The target is a polymerase beta nucleotidyltransferase domain-containing protein from Candidatus Pacearchaeota. Its site is a mostly helical surface, where aromatic and aliphatic side chains lie among charged ones, together with the chain's C-terminal tail.

Target sequence: MIRNRINTQFRIETKFEDIGKIAEEIAKIKSVKAVYLFGSCTTGKSHHFSDIDICVIGDLNEKDKYRALSPLSDNLDIVFFELLPIYIKIRVFTEGKPIIMKDLEAINRLKLRTLSEYLDFKPALNKFCMETLKCTIE

The starting design, a 66-residue minibinder with two helices: SKMIEFLKKEIEDLRKMIKKTLEYMEENGPSEKFDAMVDFLKSVVKFLESQIEIAKERIKIEEELQ

This is the structural model for those sequences.
Amino acid sequence: MIRNRINTQFRIETKFEDIGKIAEEIAKIKSVKAVYLFGSCTTGKSHHFSDIDICVIGDLNEKDKYRALSPLSDNLDIVFFELLPIYIKIRVFTEGKPIIMKDLEAINRLKLRTLSEYLDFKPALNKFCMETLKCTIE
Amino acid sequence: SKMIEFLKKEIEDLRKMIKKTLEYMEENGPSEKFDAMVDFLKSVVKFLESQIEIAKERIKIEEELQ
Repeated sequence: MIRNRINTQFRIETKFEDIGKIAEEIAKIKSVKAVYLFGSCTTGKSHHFSDIDICVIGDLNEKDKYRALSPLSDNLDIVFFELLPIYIKIRVFTEGKPIIMKDLEAINRLKLRTLSEYLDFKPALNKFCMETLKCTIE
Repeated sequence: SKMIEFLKKEIEDLRKMIKKTLEYMEENGPSEKFDAMVDFLKSVVKFLESQIEIAKERIKIEEELQ
């Protein structure tokens, strides 16, 4: 991504004030259940790119995914929750901000499924930590 | 609730792991790898805490409906 090296005529940049409108357009897709804002802009730790990440939650088919990607820009990424690795899914819920919430109960059920995915991952995490730290539980 | 007690135990174990990792870095010097691991473990703790809060809210709602 090329930012601040070329004048703005070569970039498509999303303004923070437009994020709500973009999320509302994405939410018009019936399969969308929620839209989260996350990434460096939500943690207050904006590093090299000041990237805006939008996480779309829902049972989107390929057509709906392509439709949801239409507002992509040089500083705006759009990701789909179901495609994320477990560690990023957890960060969406802990570091992200729900900017559109169409179905809170579906999201709470998804959080429970995400907890189950974490518990399946936990043995691998424990093994990694034991090998890396040579931990002995006393 | 058994779910809440299970999650509390998981949080305690994660906090011990965080503590051991921080102690390791104090003794052996900073590490980007271990910093990233601590950050991830802290995110898991926050996630489990939110799961506890969801479980508590469901219990409260059930008690009010009965």

All structures and effects here are computed, with outcomes judged from interface scores and not by experiment. Each variant is built on and compared with the reference, the best design up to that point.

## Variant 1: positions 10 and 14

With Glu10→Lys and Leu14→Thr in the first helix, predicted affinity falls sharply. In the reference, Glu10 forms a salt bridge with target Lys122, while Leu14 only grazes target Tyr118. The variant cannot be placed reliably, but setting lysine against lysine is a plausible cause.

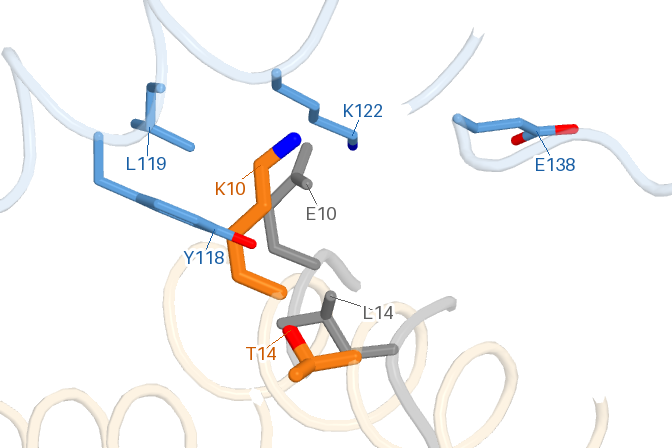
Glu10→Lys and Leu14→Thr by target Tyr118 and Lys122, with old side chains gray, new ones orange and target residues blue. Only one of the repeated predictions is pictured each time, with dashes for its possible hydrogen bonds; the description keeps to bonds found in a majority of the models.

## Variant 2: positions 6 and 37

Phe6→Trp with Met37→Val leaves predicted binding about the same. The larger ring reaches target Leu115 as well as Leu119, though binder Leu7 loses Leu115. Valine, in the second helix, keeps target Phe128 but gives up Cys129 and Leu133. Gains and losses may cancel, and neither replacement is kept.

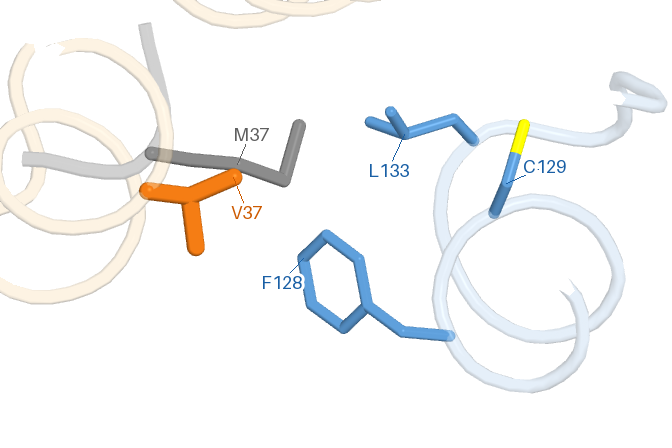
Met37→Val by target Phe128, Cys129 and Leu133.

## Variant 3: positions 7 and 10

The variant carrying Leu7→Ile and Glu10→Arg is predicted to bind far worse. Leu7 ordinarily rests on target Leu115, and isoleucine preserves its hydrophobic character. Arginine reverses the charge facing target Lys122, making it the likelier cause, although there is no trustworthy pose to inspect.

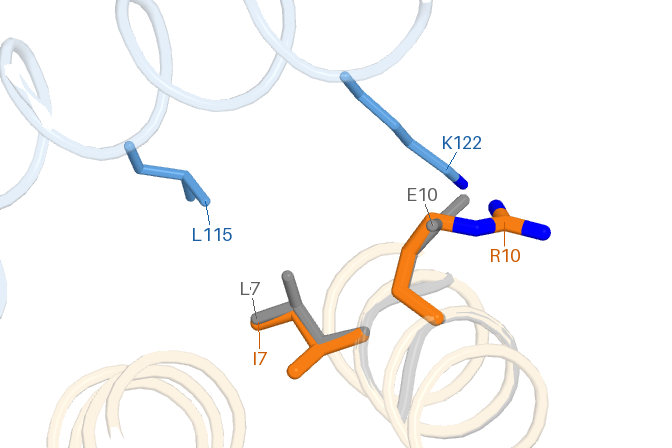
Glu10→Arg and Leu7→Ile overlaid on the reference pose, with target Leu115 and Lys122.

## Variant 4: positions 6 and 47

Phe6→Met and Phe47→Tyr together are predicted to weaken binding greatly. Phe6 touches target Leu119, whereas Phe47 nestles among target Ile90, Phe93, Lys111, Thr114 and Leu115. Burying a hydroxyl there could be costly, but the variant's placement is uncertain and either replacement may contribute.

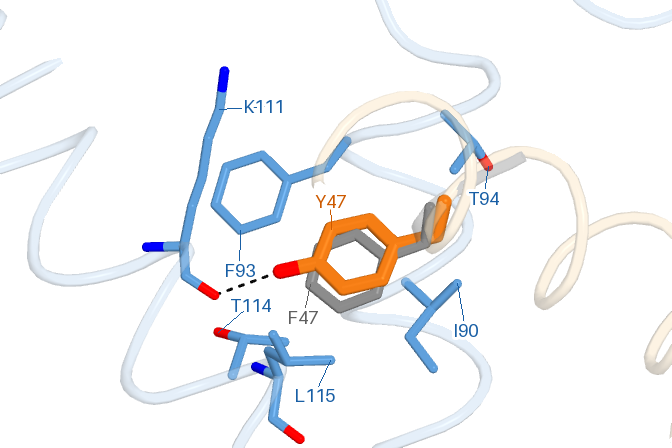
Phe47→Tyr among target Ile90, Phe93, Lys111, Thr114 and Leu115.

## Variant 5: position 50

Ser50→Gln is predicted to strengthen binding. Serine makes no lasting contact from this spot on the second helix, but the longer glutamine hydrogen-bonds to the backbone of target Phe93. That added reach probably explains the gain, and this variant becomes the reference.

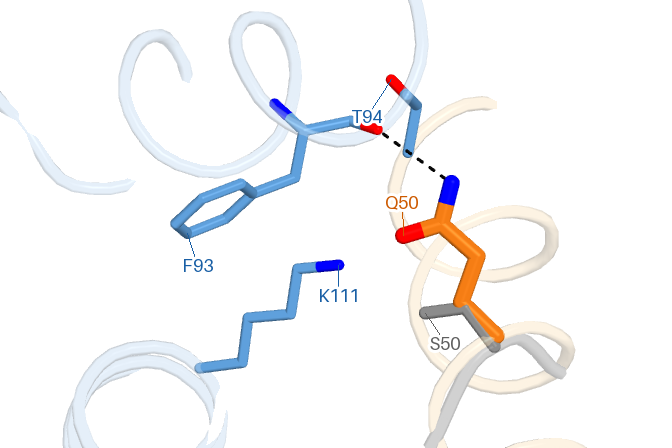
Ser50→Gln by target Phe93, Thr94 and Lys111.

## Variant 6: positions 6 and 44

Phe6→Tyr with Val44→Ala is inferior by the score. Both positions keep their target partners, Leu119 and Tyr118 respectively, while nearby packing shifts and binder Phe47 loses target Lys111. Alanine may fill the space beside Tyr118 less well, though the contacts offer no clear explanation.

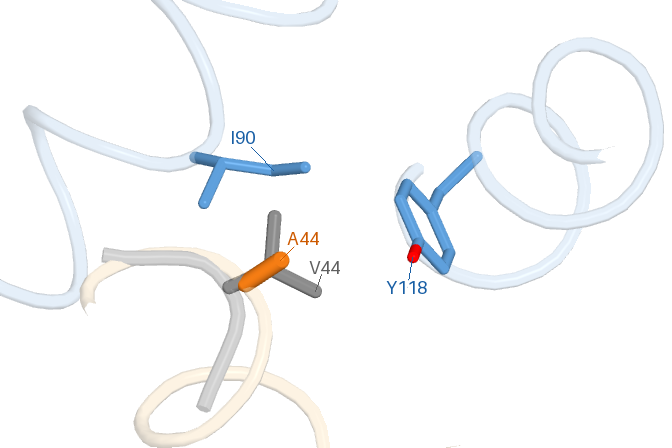
Val44→Ala by target Ile90 and Tyr118.

## Variant 7: positions 14 and 43

Predicted affinity hardly moves with Leu14→Asn and Ser43→Arg. Asparagine turns a glancing contact with target Tyr118 into a hydrogen bond. Arginine, unlike the lightly engaged serine, forms a salt bridge with target Glu95, but it also lies against target Arg91, where repulsion may offset the benefit. The reference stands.

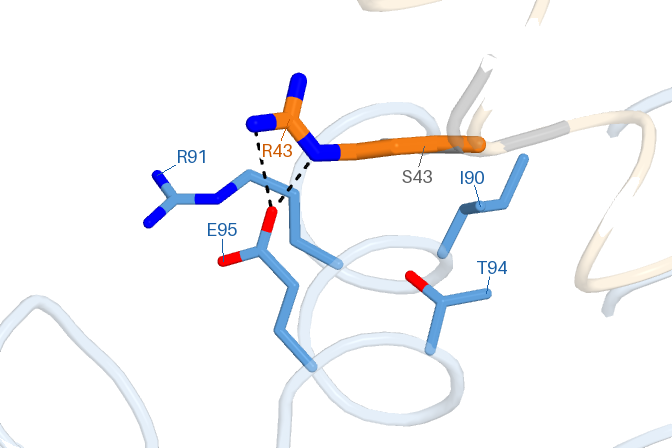
Ser43→Arg by target Arg91 and Glu95.

## Variant 8: positions 10 and 34

Glu10→Trp plus Phe34→Trp is expected to be a much weaker binder. The first removes the salt bridge to target Lys122, and the second enlarges a ring that sits on target Thr132 and Leu133. No dependable pose emerges to separate lost charge from possible crowding.

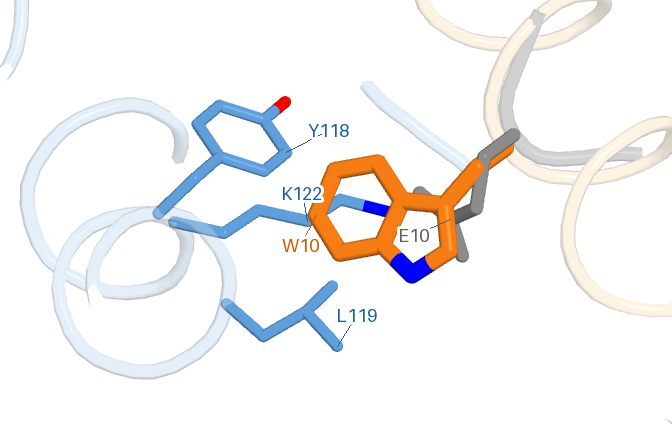
Glu10→Trp overlaid on the reference pose, with target Tyr118, Leu119 and Lys122.

## Variant 9: positions 37 and 58

With Met37→Phe and Arg58→Tyr, predicted affinity rises. Phe37 keeps target Phe128 and exchanges Cys129 and Leu133 for Leu125, while binder Phe34 now meets Phe128 too. Tyr58 brushes target Glu105 and Asn108, where arginine had no stable partner. The aromatic cluster may be what helps, but the effects are not separated, and both replacements are carried forward.

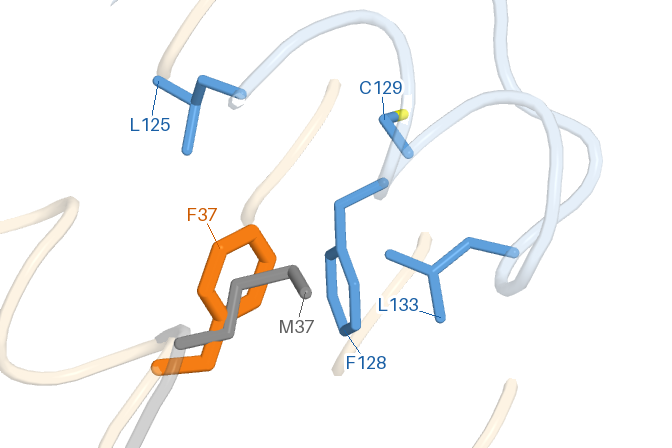
Met37→Phe by target Leu125, Phe128, Cys129 and Leu133.

## Variant 10: position 10

Glu10→Ala alone is predicted to bind far worse. Alanine cannot pair with target Lys122, and the model no longer settles on a convincing complex. Since it adds neither bulk nor positive charge, losing the glutamate appears to be enough, which could account for the earlier results at this position.

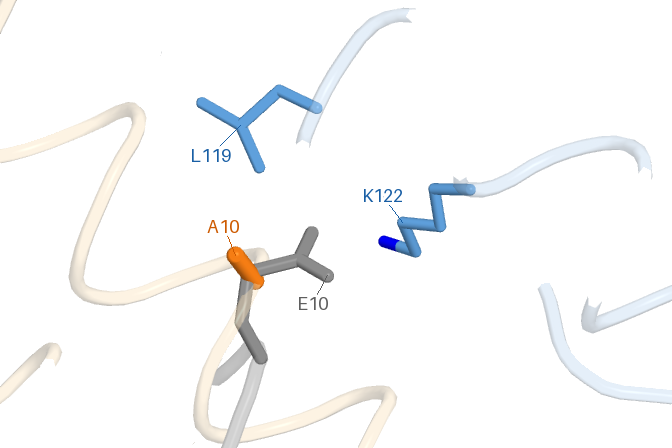
Glu10→Ala by target Leu119 and Lys122.

## Variant 11: positions 10 and 43

Combining Glu10→Tyr with Ser43→Thr makes predicted affinity fall steeply. In the reference, Ser43 hydrogen-bonds to target Glu95, as threonine could in principle. Tyrosine, however, offers target Lys122 no negative charge. The pose is unreliable, but the missing salt bridge is again the simplest reading.

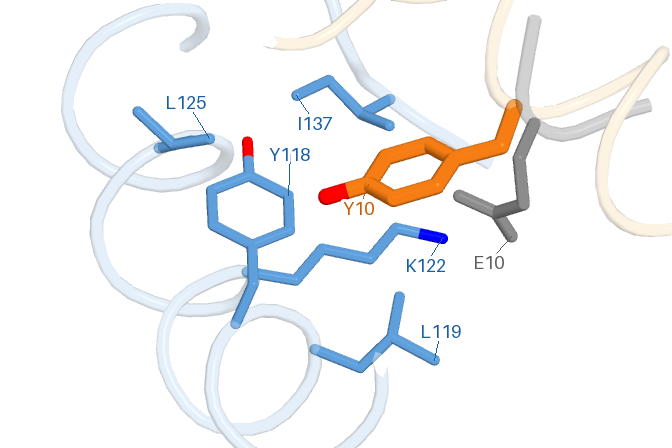
Glu10→Tyr by target Tyr118, Leu119 and Lys122.

## Variant 12: positions 6 and 44

Phe6→Leu with Val44→Phe is far inferior by the score. Leucine lets go of target Leu119. Phe44 adds target Phe121 and Leu125 to valine's partners, Ile90 and Tyr118, while binder Ile54 loses target Asn108. The ring may wedge the helices out of position, or the loss at position 6 may matter; broader contact evidently need not mean a better fit.

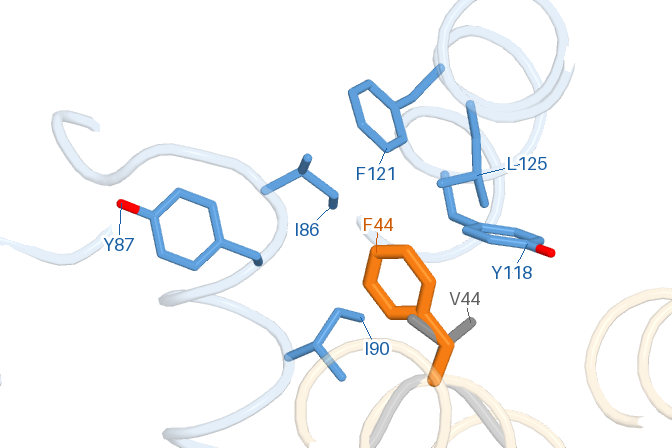
Val44→Phe among target Ile90, Tyr118, Phe121 and Leu125.

## Variant 13: positions 21 and 34

The variant with Thr21→Ala and Phe34→Val is expected to be a stronger binder. Alanine eases off target Leu133, and Val34 settles on it in place of phenylalanine's contacts with Phe128 and Thr132. Binder Phe37 also gains target Leu133, and binder Phe40 gains target Ile90. Smaller side chains may let these rings seat better, and both replacements enter the reference.

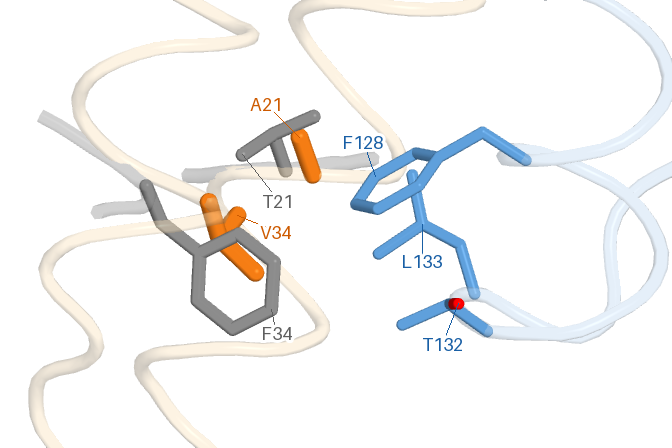
Phe34→Val and Thr21→Ala by target Phe128, Thr132 and Leu133.

## Variant 14: positions 13 and 51

Asp13→Gln and Gln51→Val give a design predicted to bind better. Gln13 retains aspartate's packing on target Ile137 and adds hydrogen bonds to Lys122 and the backbone of Glu138. Val51, like the glutamine before it, barely engages the target, but binder Gln50 gains a hydrogen bond to target Lys111, and binder Ile54 packs against target Asn108 and Lys111. Either replacement could be responsible, and both are kept.

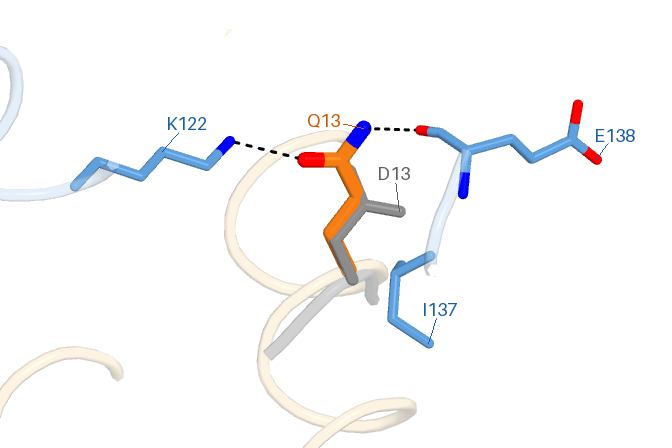
Asp13→Gln by target Lys122, Ile137 and Glu138.

## Variant 15: positions 13 and 37

Gln13→Asn with Phe37→Met is level with the reference by the score. The shorter amide loses all of glutamine's contacts, while methionine trades target Leu125 for Cys129 and keeps Phe128 and Leu133. New packing by binder Met17, Ala21 and Lys33 may compensate, so neither Gln13 nor Phe37 looks indispensable. Both nevertheless stay in the reference.

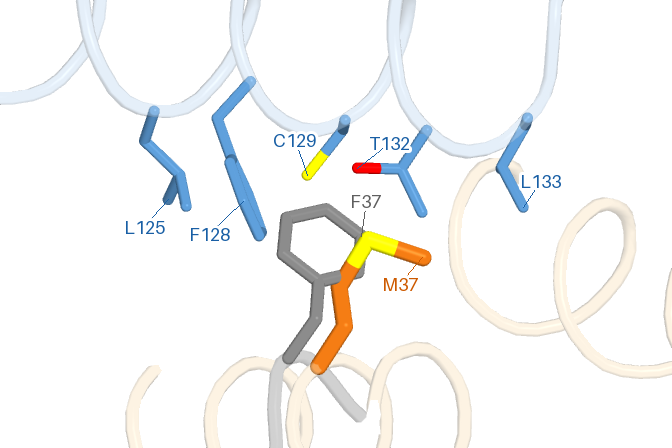
Phe37→Met by target Leu125, Phe128, Cys129 and Leu133.

## Variant 16: positions 24 and 50

Tyr24→Leu and Gln50→Phe are predicted to weaken binding. Leucine keeps tyrosine's contact with target Leu133. Phenylalanine leans on target Thr94 but cannot reproduce glutamine's hydrogen bonds to the Phe93 backbone and Lys111, which is the more likely source of the loss.

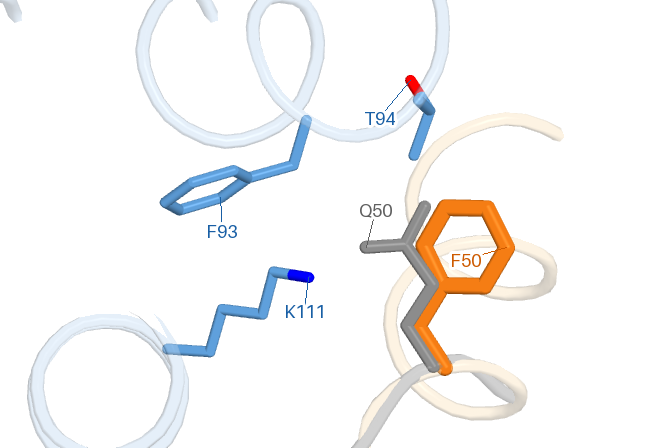
Gln50→Phe by target Phe93, Thr94 and Lys111.

## Variant 17: positions 46 and 58

Lys46→Ala with Tyr58→Leu is predicted to bind about as well as the reference, which stays. Alanine touches target Thr94 just as lysine does. Tyr58 by now hydrogen-bonds to target Glu105 and packs on it and Leu112; leucine loses all of this, suggesting that these peripheral contacts contribute little.

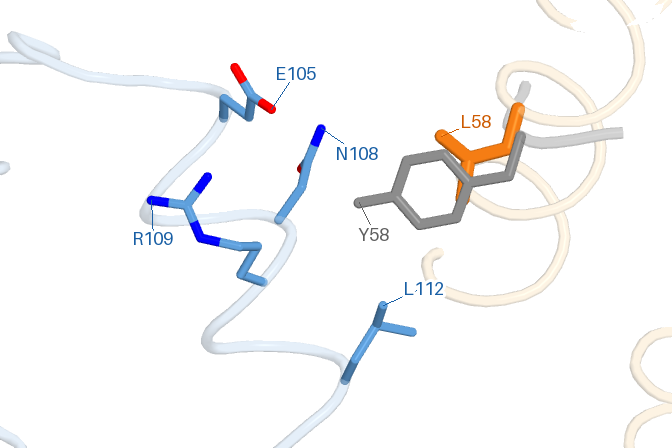
Tyr58→Leu by target Glu105, Asn108 and Leu112.

## Variant 18: position 50

With Gln50→Trp alone, predicted affinity falls a long way. The indole packs on target Phe93 and Thr94, but the hydrogen bonds to the Phe93 backbone and Lys111 disappear. Taken with the serine and phenylalanine results, this suggests that the position needs a flexible polar group of sufficient reach, for which bulk is no substitute.

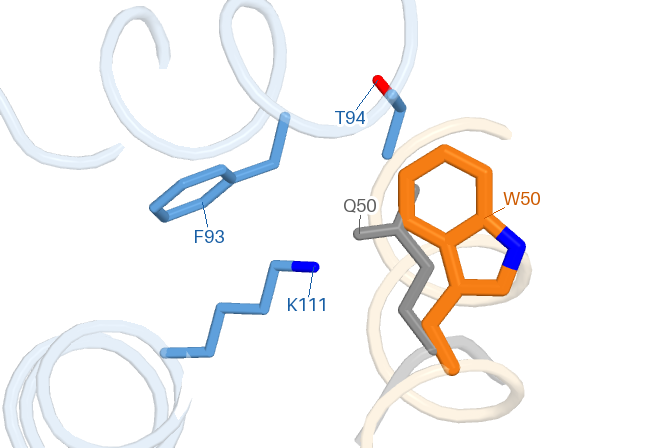
Gln50→Trp by target Phe93, Thr94 and Lys111.

## Variant 19: positions 48 and 58

Leu48→Val and Tyr58→Glu leave predicted affinity essentially unchanged, and neither is kept. Valine skims target Leu115 much as leucine does. Glutamate gives up tyrosine's contacts with target Glu105 and Leu112 and finds no others, again pointing to a tolerant end of the second helix.

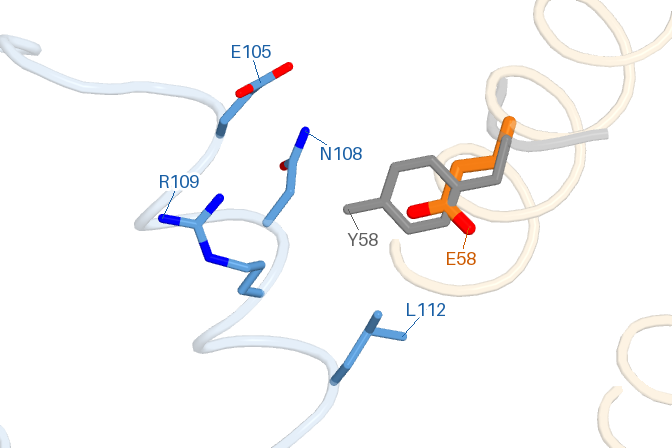
Tyr58→Glu by target Glu105, Arg109 and Leu112.

## What the target asks of a binder

The best design overall is variant 14, which carries Asp13→Gln, Thr21→Ala, Phe34→Val, Met37→Phe, Ser50→Gln, Gln51→Val and Arg58→Tyr. Its interface is modelled with confidence, and it is predicted to bind far better than the starting design.

Final sequence: SKMIEFLKKEIEQLRKMIKKALEYMEENGPSEKVDAFVDFLKSVVKFLEQVIEIAKEYIKIEEELQ

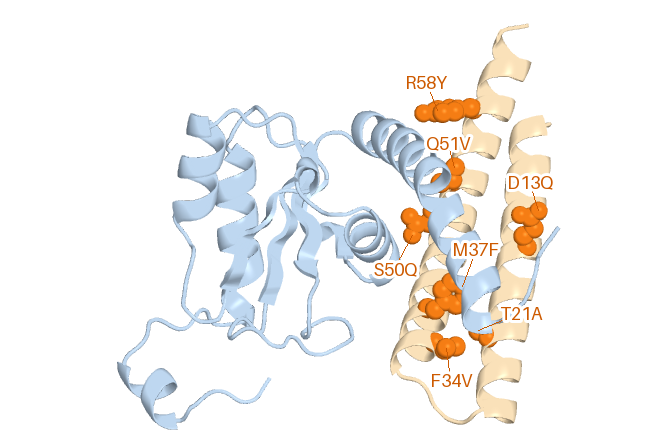
The final complex, with the target pale blue, the binder pale orange and side chains that differ from the start as orange spheres.

The predictions favor a hydrophobic core held between polar anchors. The clearest anchors, each tested by a lone replacement, are binder Glu10, paired with target Lys122, and binder Gln50, bonded to target Lys111 and the backbone of Phe93.

In the core, binder Phe40 covers target Tyr87, Ile90, Phe121 and Leu125, though it was never varied. Evidence from paired replacements favors phenylalanine at binder position 47, a medium-sized valine at 44 against target Tyr118, and a large aromatic at 6 against target Leu119. Around target Phe128 and Leu133, phenylalanine or methionine suits binder position 37, with small side chains at 21 and 34. Glutamine at 13 usefully reaches the target's tail but seems optional, and positions 46, 48 and 58 appear permissive.

The changes the predictions most clearly disfavor are removing or reversing the charge at binder position 10 and putting an aromatic ring at 50. With less certainty, they also argue against a hydroxyl on the ring at 47 and against shrinking or enlarging the valine at 44.